# Reading a nanobody's interface with anaphase-promoting complex subunit 10

The target was anaphase-promoting complex subunit 10 from a protostome: MAASMDEDITANPPPSSEEDPLAEERLGFVREVGAQAVWSLSSCKPGFGVERLRDNIMDTYWQSDGQLPHLVNIQFHKRTNISQIYIYTDYKLDESYTPSRISIRSGTNFNDLQELQVMDLTEPTGWVQIPIKDGNVKSIRTFMLQIAVISNHQNGRDTHMRQIRIHAPVEGKHYPLELFGKFGTVDFQKFATIR

The starting binder was a nanobody: AVQLQASGGGFVQPGGSLRLSCAASGFSVEDFSMGWFRQAPGKEREFVSAITRIGGRTYYADSVKGRFTISRDNSKNTVYLQMNSLRAEDTATYYCAALVVLRVRSEEAYAYWGQGTQVTVSS

This is the structural model for those sequences.
């Protein structure tokens, strides 16, 4: 009988029953640009540093080792268009290491950062979506982003974050909602770059 | 100021239909995945439906699948819930909210909760 297209036919890596930022990247709605940046942290426990934010492994984490606020600095070599940030958290595992208030800043360098927004998080478990915009403009162009952990749950001193993805918009992309695997016709423009 | 305004509720007989609206002001509904929840008296708020920010992928609770349809009209900055074949069990206050953590079915993953609109299904 007619088979349901419920799994989106994408052979293997369909998003399960939950959204994830990799699906948006695979469908070509956004481009992950964090790999183009220099990442630095205000502190980390040895072995729990920047790679833990970028290795696509959800059961490892960056662990800070210092005083609040804890900072993730993301510096691009050129002015870069940013439309959203995703941060993976897991309150059920991290408890008092889980961020409760985060400030997102942008600028040219450490000396001119301006706060774009502050988010309060209540026991988050999963990908926290942070849309980035300036007034009515749905993205910003910036040389530097800073993610600042202002506080953690339960007055915790140090923080965990398990992954961070930084998204730029893809111009002209508007695949409305046909989620049945029909979008393989898009010319992705081979934005995958070897370094 | 960010506001979500839910409307379109009312009194309807079993088997009837209603269309709920969730109009946003202070932000764009295309900036977030959006969801509908409902709460009957004495019960916990439960997931009804959601539509994703990009791609328009839709999710439904098993109890409403096939009867309810979520949609979004970005030009009107509004999300809709078309409710058909209504049952007494659908009686509840319906709320809309924006998804801020990518756990589509979890109430705690949503923010910017709107005021609810009452749906009453009774003969």

The site combined an acidic stretch (target Glu18, Glu19, Asp20 and Glu24), a loop and strand (target Pro124 to Pro131) and two lysines (target Lys133 and Lys138). Numbering is sequential along each chain and follows no antibody scheme.

All structures and binding changes here were computational predictions, not laboratory observations. Each trial made swaps in the template, meaning the best binder so far.

## The rim and the central contacts

Trial 1 made Ser28Asn/Gly56Phe. Binder Ser28, in CDR1, had only grazed target Lys133, as Gly56, in CDR2, had grazed target Leu177. Per the model, the pair probably did not alter affinity appreciably, and the template stayed. Asn28 remained peripheral, while Phe56 settled against target Ala23 and Leu27 in a shifted pose. Extra hydrophobic contact thus brought no evident net benefit.

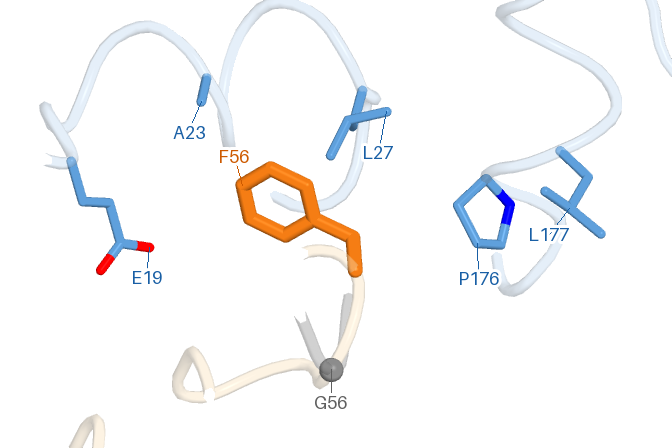
Gly56Phe near target Ala23, Leu27 and Leu177, with the old side chain gray, the new one orange and target residues blue. Throughout, dashed lines are the polar contacts of just the one model drawn; the text goes by what most predictions agree on, which may be fewer bonds.

Trial 2 made Arg53Ala/Gly55Leu/Leu102Ile. In CDR2, Arg53 had formed a salt bridge with target Glu24 and a hydrogen bond with target Gln84, while Gly55 made only glancing contacts. In CDR3, Leu102 had rested against target Glu19, Asp20, Tyr86 and Trp127. As for this variant, the binder ended up binding worse in the prediction. No reliable pose emerged, although losing arginine's polar contacts was a plausible cost.

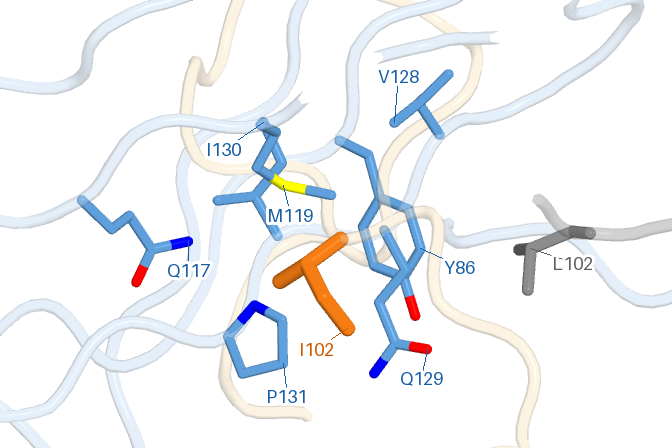
Leu102Ile overlaid on the template's pose, with target Tyr86, Met119 and Gln129.

Trial 3 made Glu30Asp/Gly56Ala/Val101Met. Binder Glu30 had paired with target Lys138, Gly56 lay at the rim, and Val101 had sat against target Gly126 and Val128. Once these swaps were introduced, the modelled interaction weakened. The binder could not be placed with confidence. Methionine may have been too long for valine's place, but its effect was not isolated.

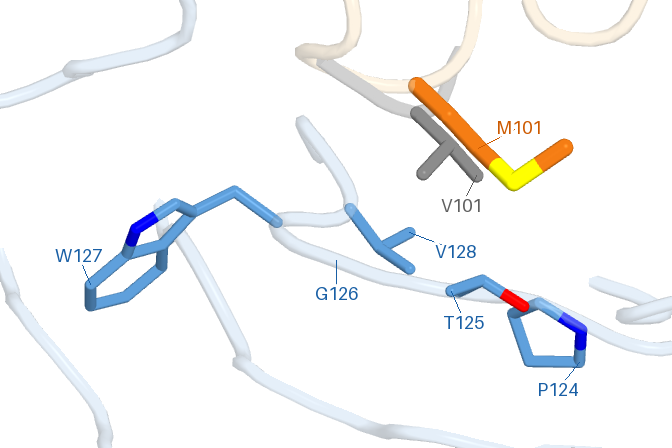
Val101Met beside target Pro124 to Val128.

Trial 4 made Asp31Gln/Arg103Leu. Binder Asp31 had formed a salt bridge with target Lys133. Arg103 had hydrogen-bonded to the backbone of target Thr125, while lying near the like charge of target Lys92. In this mutant, predicted target binding was diminished. The geometry was uncertain, but losing two polar contacts could have outweighed any relief from repulsion.

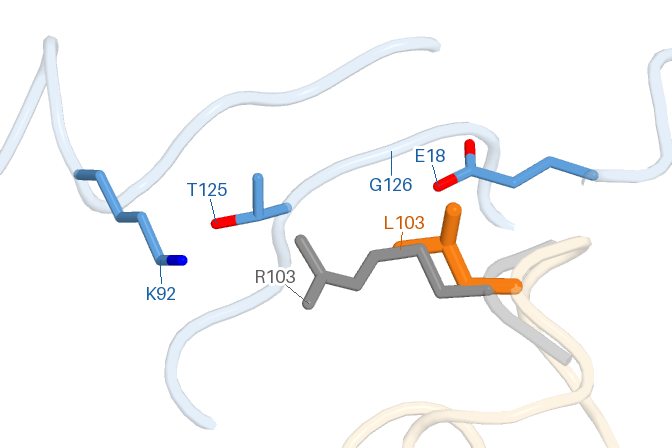
Arg103Leu overlaid on the template's pose, with target Glu18, Lys92 and Thr125.

## CDR3 along the target strand

Trial 5 made Ser28Thr/Val104Pro. Binder Ser28 had brushed target Lys133, and Val104 had brushed target Glu19. Per the model, the pair probably enhanced recognition of the target greatly, and this variant became the template.

Both new residues made only light contact, but the pose shifted. Binder Asp31 gained a salt bridge to target Lys138, Arg53 reached target Pro131, and Ile54 met target Val30. Meanwhile, binder Glu30 lost its salt bridge, and Phe32 and Leu102 lost some packing. Proline restricts the backbone and may have held CDR3 in a useful shape, though neither swap was tested alone.

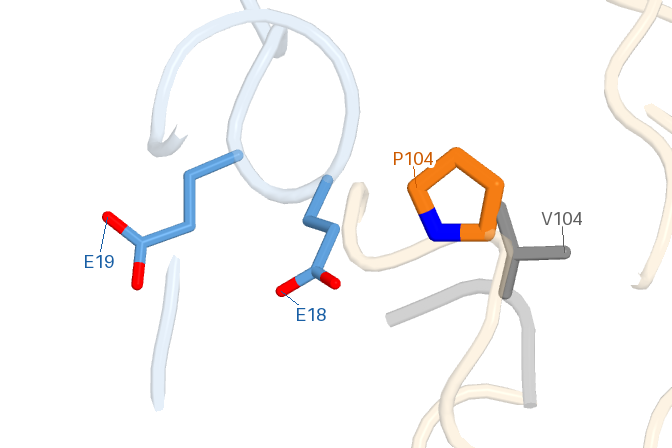
Val104Pro beside target Glu18 and Glu19.

Trial 6 made Tyr59His/Val101Phe/Arg105Gln. Binder Tyr59 had skimmed target Ser17, Val101 had lain against target Gly126 and Trp127, and Arg105 against target Glu18. When introduced into this binder, the swaps severely impaired predicted binding. With no dependable pose, the cause remained open. Phenylalanine may have crowded the strand, and glutamine removed a positive charge beside the acidic stretch.

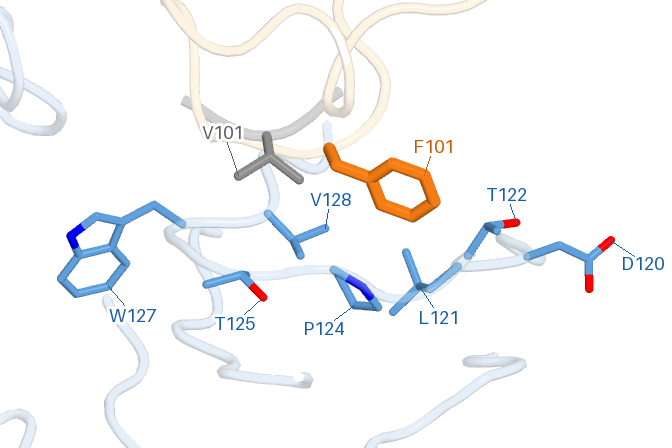
Val101Phe overlaid on the template's pose, with target Pro124, Trp127 and Val128.

Trial 7 made Arg103Leu alone, replacing the arginine that hydrogen-bonded to the backbone of target Thr125. Per the model, the swap probably lowered affinity sharply. The new contacts could not be resolved, but leucine's side chain cannot donate a hydrogen bond, which suggested that this polar link mattered.

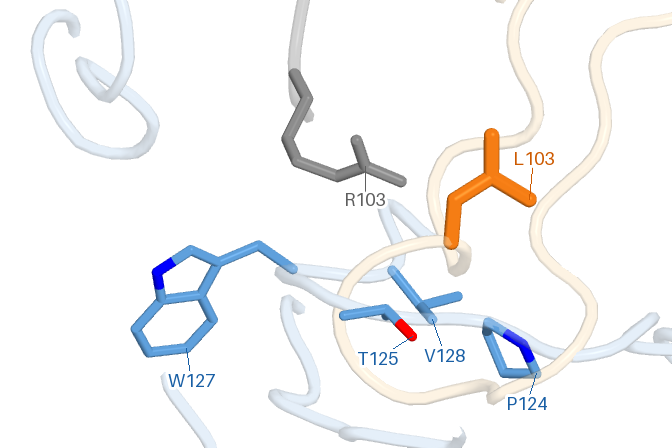
Arg103Leu overlaid on the template's pose, with target Pro124, Thr125 and Trp127.

Trial 8 made Val101Thr, at the binder's contact with target Gly126 and Trp127. As for this swap, the binder ended up with far worse computed binding and no trustworthy pose. Threonine nearly matches valine in shape but trades a methyl for a hydroxyl, which is costly to bury unpaired. Together with the methionine and phenylalanine variants, this suggested a position suited to something both compact and nonpolar.

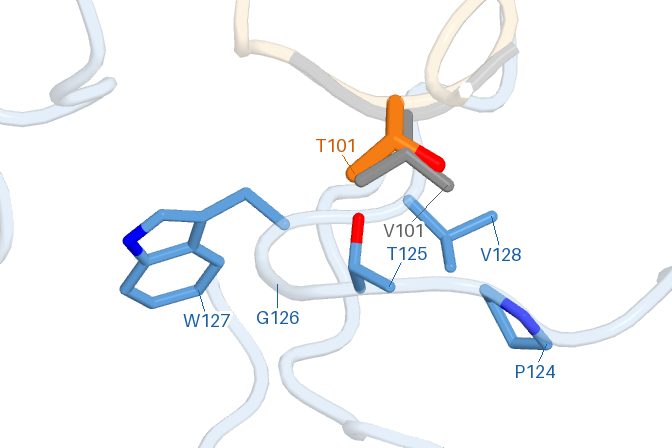
Val101Thr beside target Pro124 to Val128.

## CDR2 and the surface around target Gln84

Trial 9 made Arg53Gln/Gly55Lys/Arg105Ser. Binder Arg53 had hydrogen-bonded to target Gln84 and the backbone of target Ser83, and leaned on target Pro131. Gly55 had grazed target Phe29, and Arg105 had touched target Glu18. Once the swaps were introduced, the predicted interaction weakened greatly, leaving no clear pose. Glutamine may have lacked arginine's reach, or the loop may have needed glycine's flexibility.

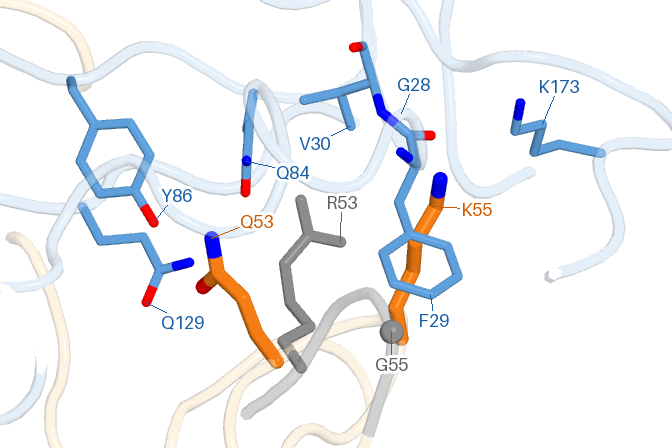
Arg53Gln/Gly55Lys overlaid on the template's pose, with target Phe29, Val30 and Gln84.

Trial 10 made Arg53Asn/Leu102Lys. Binder Arg53 had held those same contacts, while Leu102 had nestled against target Pro21 and Tyr86 and paired backbones with target Trp127. In this mutant, modelled target binding was greatly diminished, and placement was uncertain. A charge in leucine's nonpolar seat and a shorter residue at binder position 53 were both plausible causes.

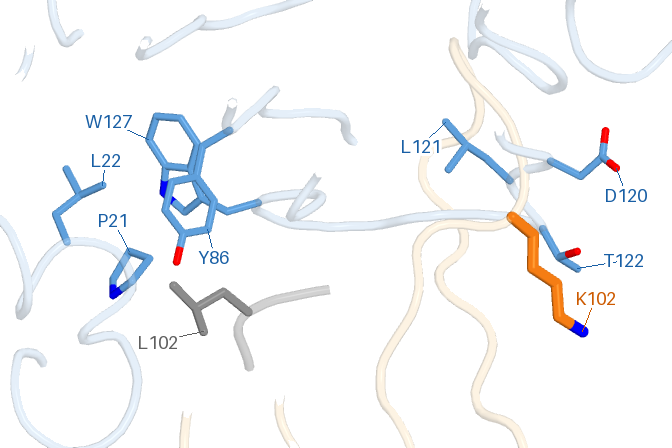
Leu102Lys overlaid on the template's pose, with target Pro21, Tyr86 and Trp127.

## CDR1 and the charged flanks

Trial 11 made Phe32Tyr in CDR1, where the template's phenylalanine had no consistent target contact. Per the model, the swap probably enhanced recognition of the target, and it was carried forward. Tyr32 only brushed target Pro131. Elsewhere, binder Glu30 regained its salt bridge with target Lys138, Tyr59 met target Glu18, and Val101 met target Val128. The benefit may have been indirect, since tyrosine's own contact hardly explained it.

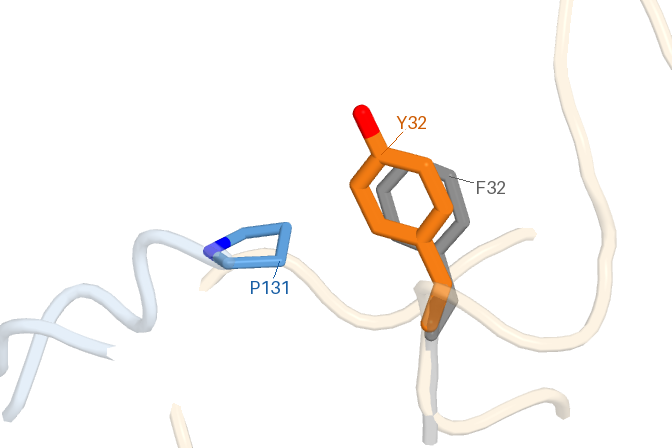
Phe32Tyr beside target Pro131.

Trial 12 made Asp31Ser/Arg57Tyr. Both binder residues had formed salt bridges, Asp31 with target Lys133 and Arg57 with target Glu24. When introduced into this binder, the pair strongly impaired predicted binding. The pose moved, with Ser31 just reaching target Pro131 and Tyr57 lying against target Pro13 and Leu27. That packing apparently could not replace the charge pairs.

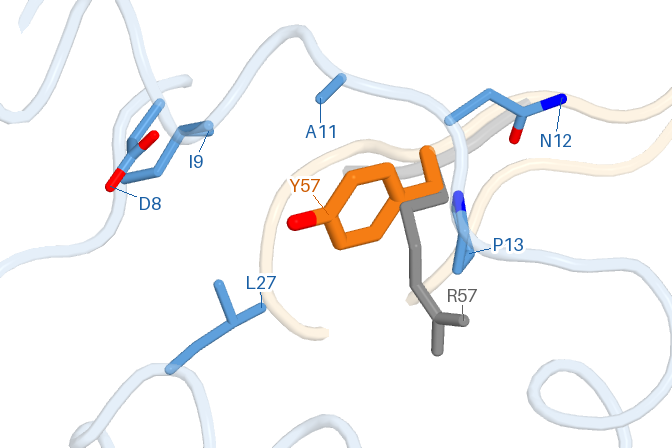
Arg57Tyr near target Pro13 and Leu27, with the template overlaid on the variant's pose.

Trial 13 made Glu30Asp/Ile54Leu. Binder Glu30 had paired with target Lys138, and Ile54 had fitted against target Glu24, Phe29 and Gln84. Per the model, these swaps probably lowered affinity substantially. Asp30 kept the salt bridge, but Leu54 lost contact with target Gln84, the pose shifted, and binder Arg57 lost its bridge to target Glu24. Leucine's different branching was the likelier cause, though unproven.

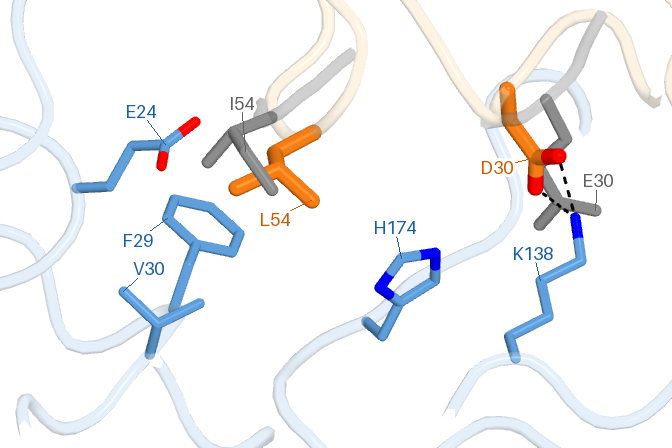
Glu30Asp/Ile54Leu near target Glu24, Phe29 and Lys138, with the template overlaid on the variant's pose.

Trial 14 made Arg103Ala. The arginine had touched target Glu19 and hydrogen-bonded to the backbone of target Thr125. As for this swap, the binder ended up binding far worse in the model. Ala103 still touched target Glu19, but the hydrogen bond was gone. As with leucine, the missing donor was the likely problem.

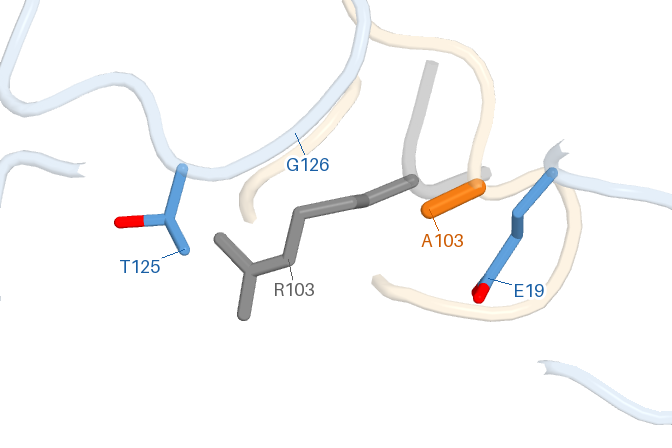
Arg103Ala beside target Glu19, Thr125 and Gly126.

Trial 15 made Glu30Asp/Tyr32Arg/Tyr59Phe. Binder Glu30 had paired with target Lys138, Tyr32 had brushed target Pro131, and Tyr59 had rested on target Glu18. Once these swaps were introduced, the predicted interaction strengthened, and the variant became the template. Asp30 and Phe59 preserved their predecessors' contacts, while Arg32 lay against target Pro131 and hydrogen-bonded to the backbone of target Gln129. That bond offered a possible explanation, but the three contributions were not separated.

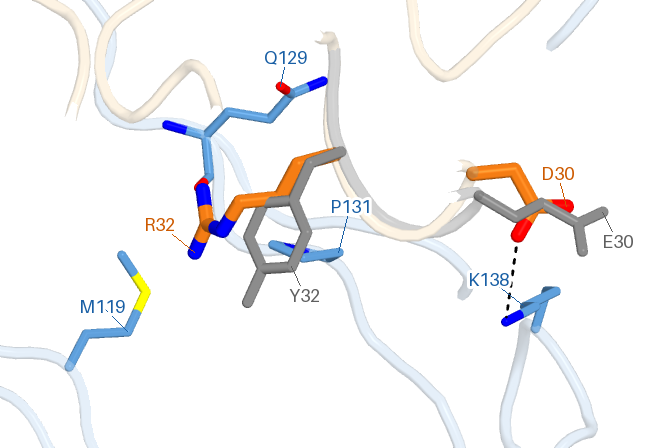
Glu30Asp/Tyr32Arg beside target Gln129, Pro131 and Lys138.

Trial 16 made Asp30Thr/Arg57Lys. Binder Asp30 had formed a salt bridge with target Lys138, while Arg57 had engaged target Glu24 and the backbone of target Ser17. In this mutant, computed target binding was sharply diminished. In a shifted pose, Thr30 made only a hydrogen bond to target Lys138, and Lys57 merely grazed target Glu18. Both salt bridges disappeared, suggesting that positive charge alone did not reproduce arginine's reach and hydrogen bonding.

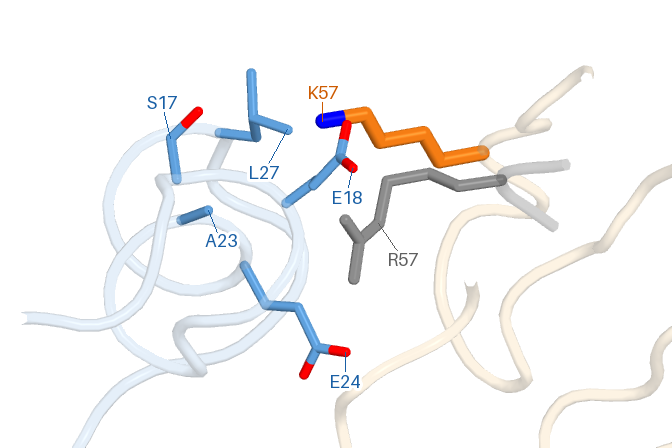
Arg57Lys beside target Ser17, Glu18 and Glu24.

## The whole interface

The best design came from trial 15. It carried Ser28Thr/Glu30Asp/Phe32Arg/Tyr59Phe/Val104Pro relative to the start, was predicted to bind far better, and had a confidently modelled interface.

Its sequence was: AVQLQASGGGFVQPGGSLRLSCAASGFTVDDRSMGWFRQAPGKEREFVSAITRIGGRTFYADSVKGRFTISRDNSKNTVYLQMNSLRAEDTATYYCAALVVLRPRSEEAYAYWGQGTQVTVSS

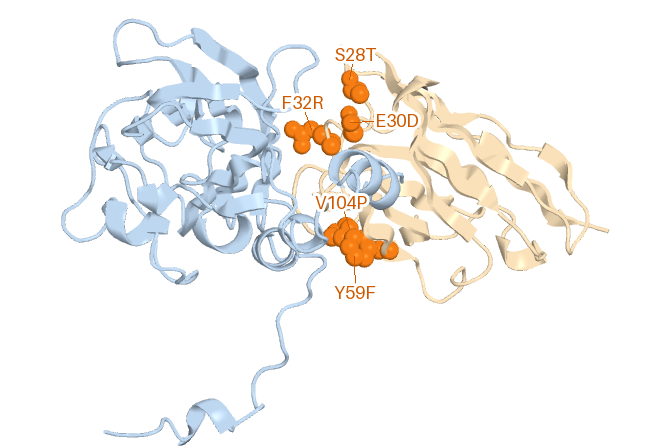
The final complex, with the target pale blue, the binder pale orange and side chains that differ from the start as orange spheres.

The predictions favored a CDR3 whose Val100 and Leu102 paired backbones with target Gln129 and Trp127. Single swaps supported compact, nonpolar valine at binder position 101 and hydrogen-bonding arginine at 103. Pro104 was favored in combination with Thr28.

On the flanks, where evidence came mostly from combined swaps, the predictions favored complementary charges: acids at binder positions 30 and 31 facing target Lys138 and Lys133, and arginines at 57 and 105 facing target Glu24 and Glu18. Binder Arg32 and Arg53 reached the target backbone, while Ile54 and Phe59 supplied packing.

The changes to avoid were those that removed these charge pairs or donors, put bulk or polarity at binder position 101, or put charge at 102. Even conservative swaps deserved caution, since Val101Thr alone sharply reduced predicted binding.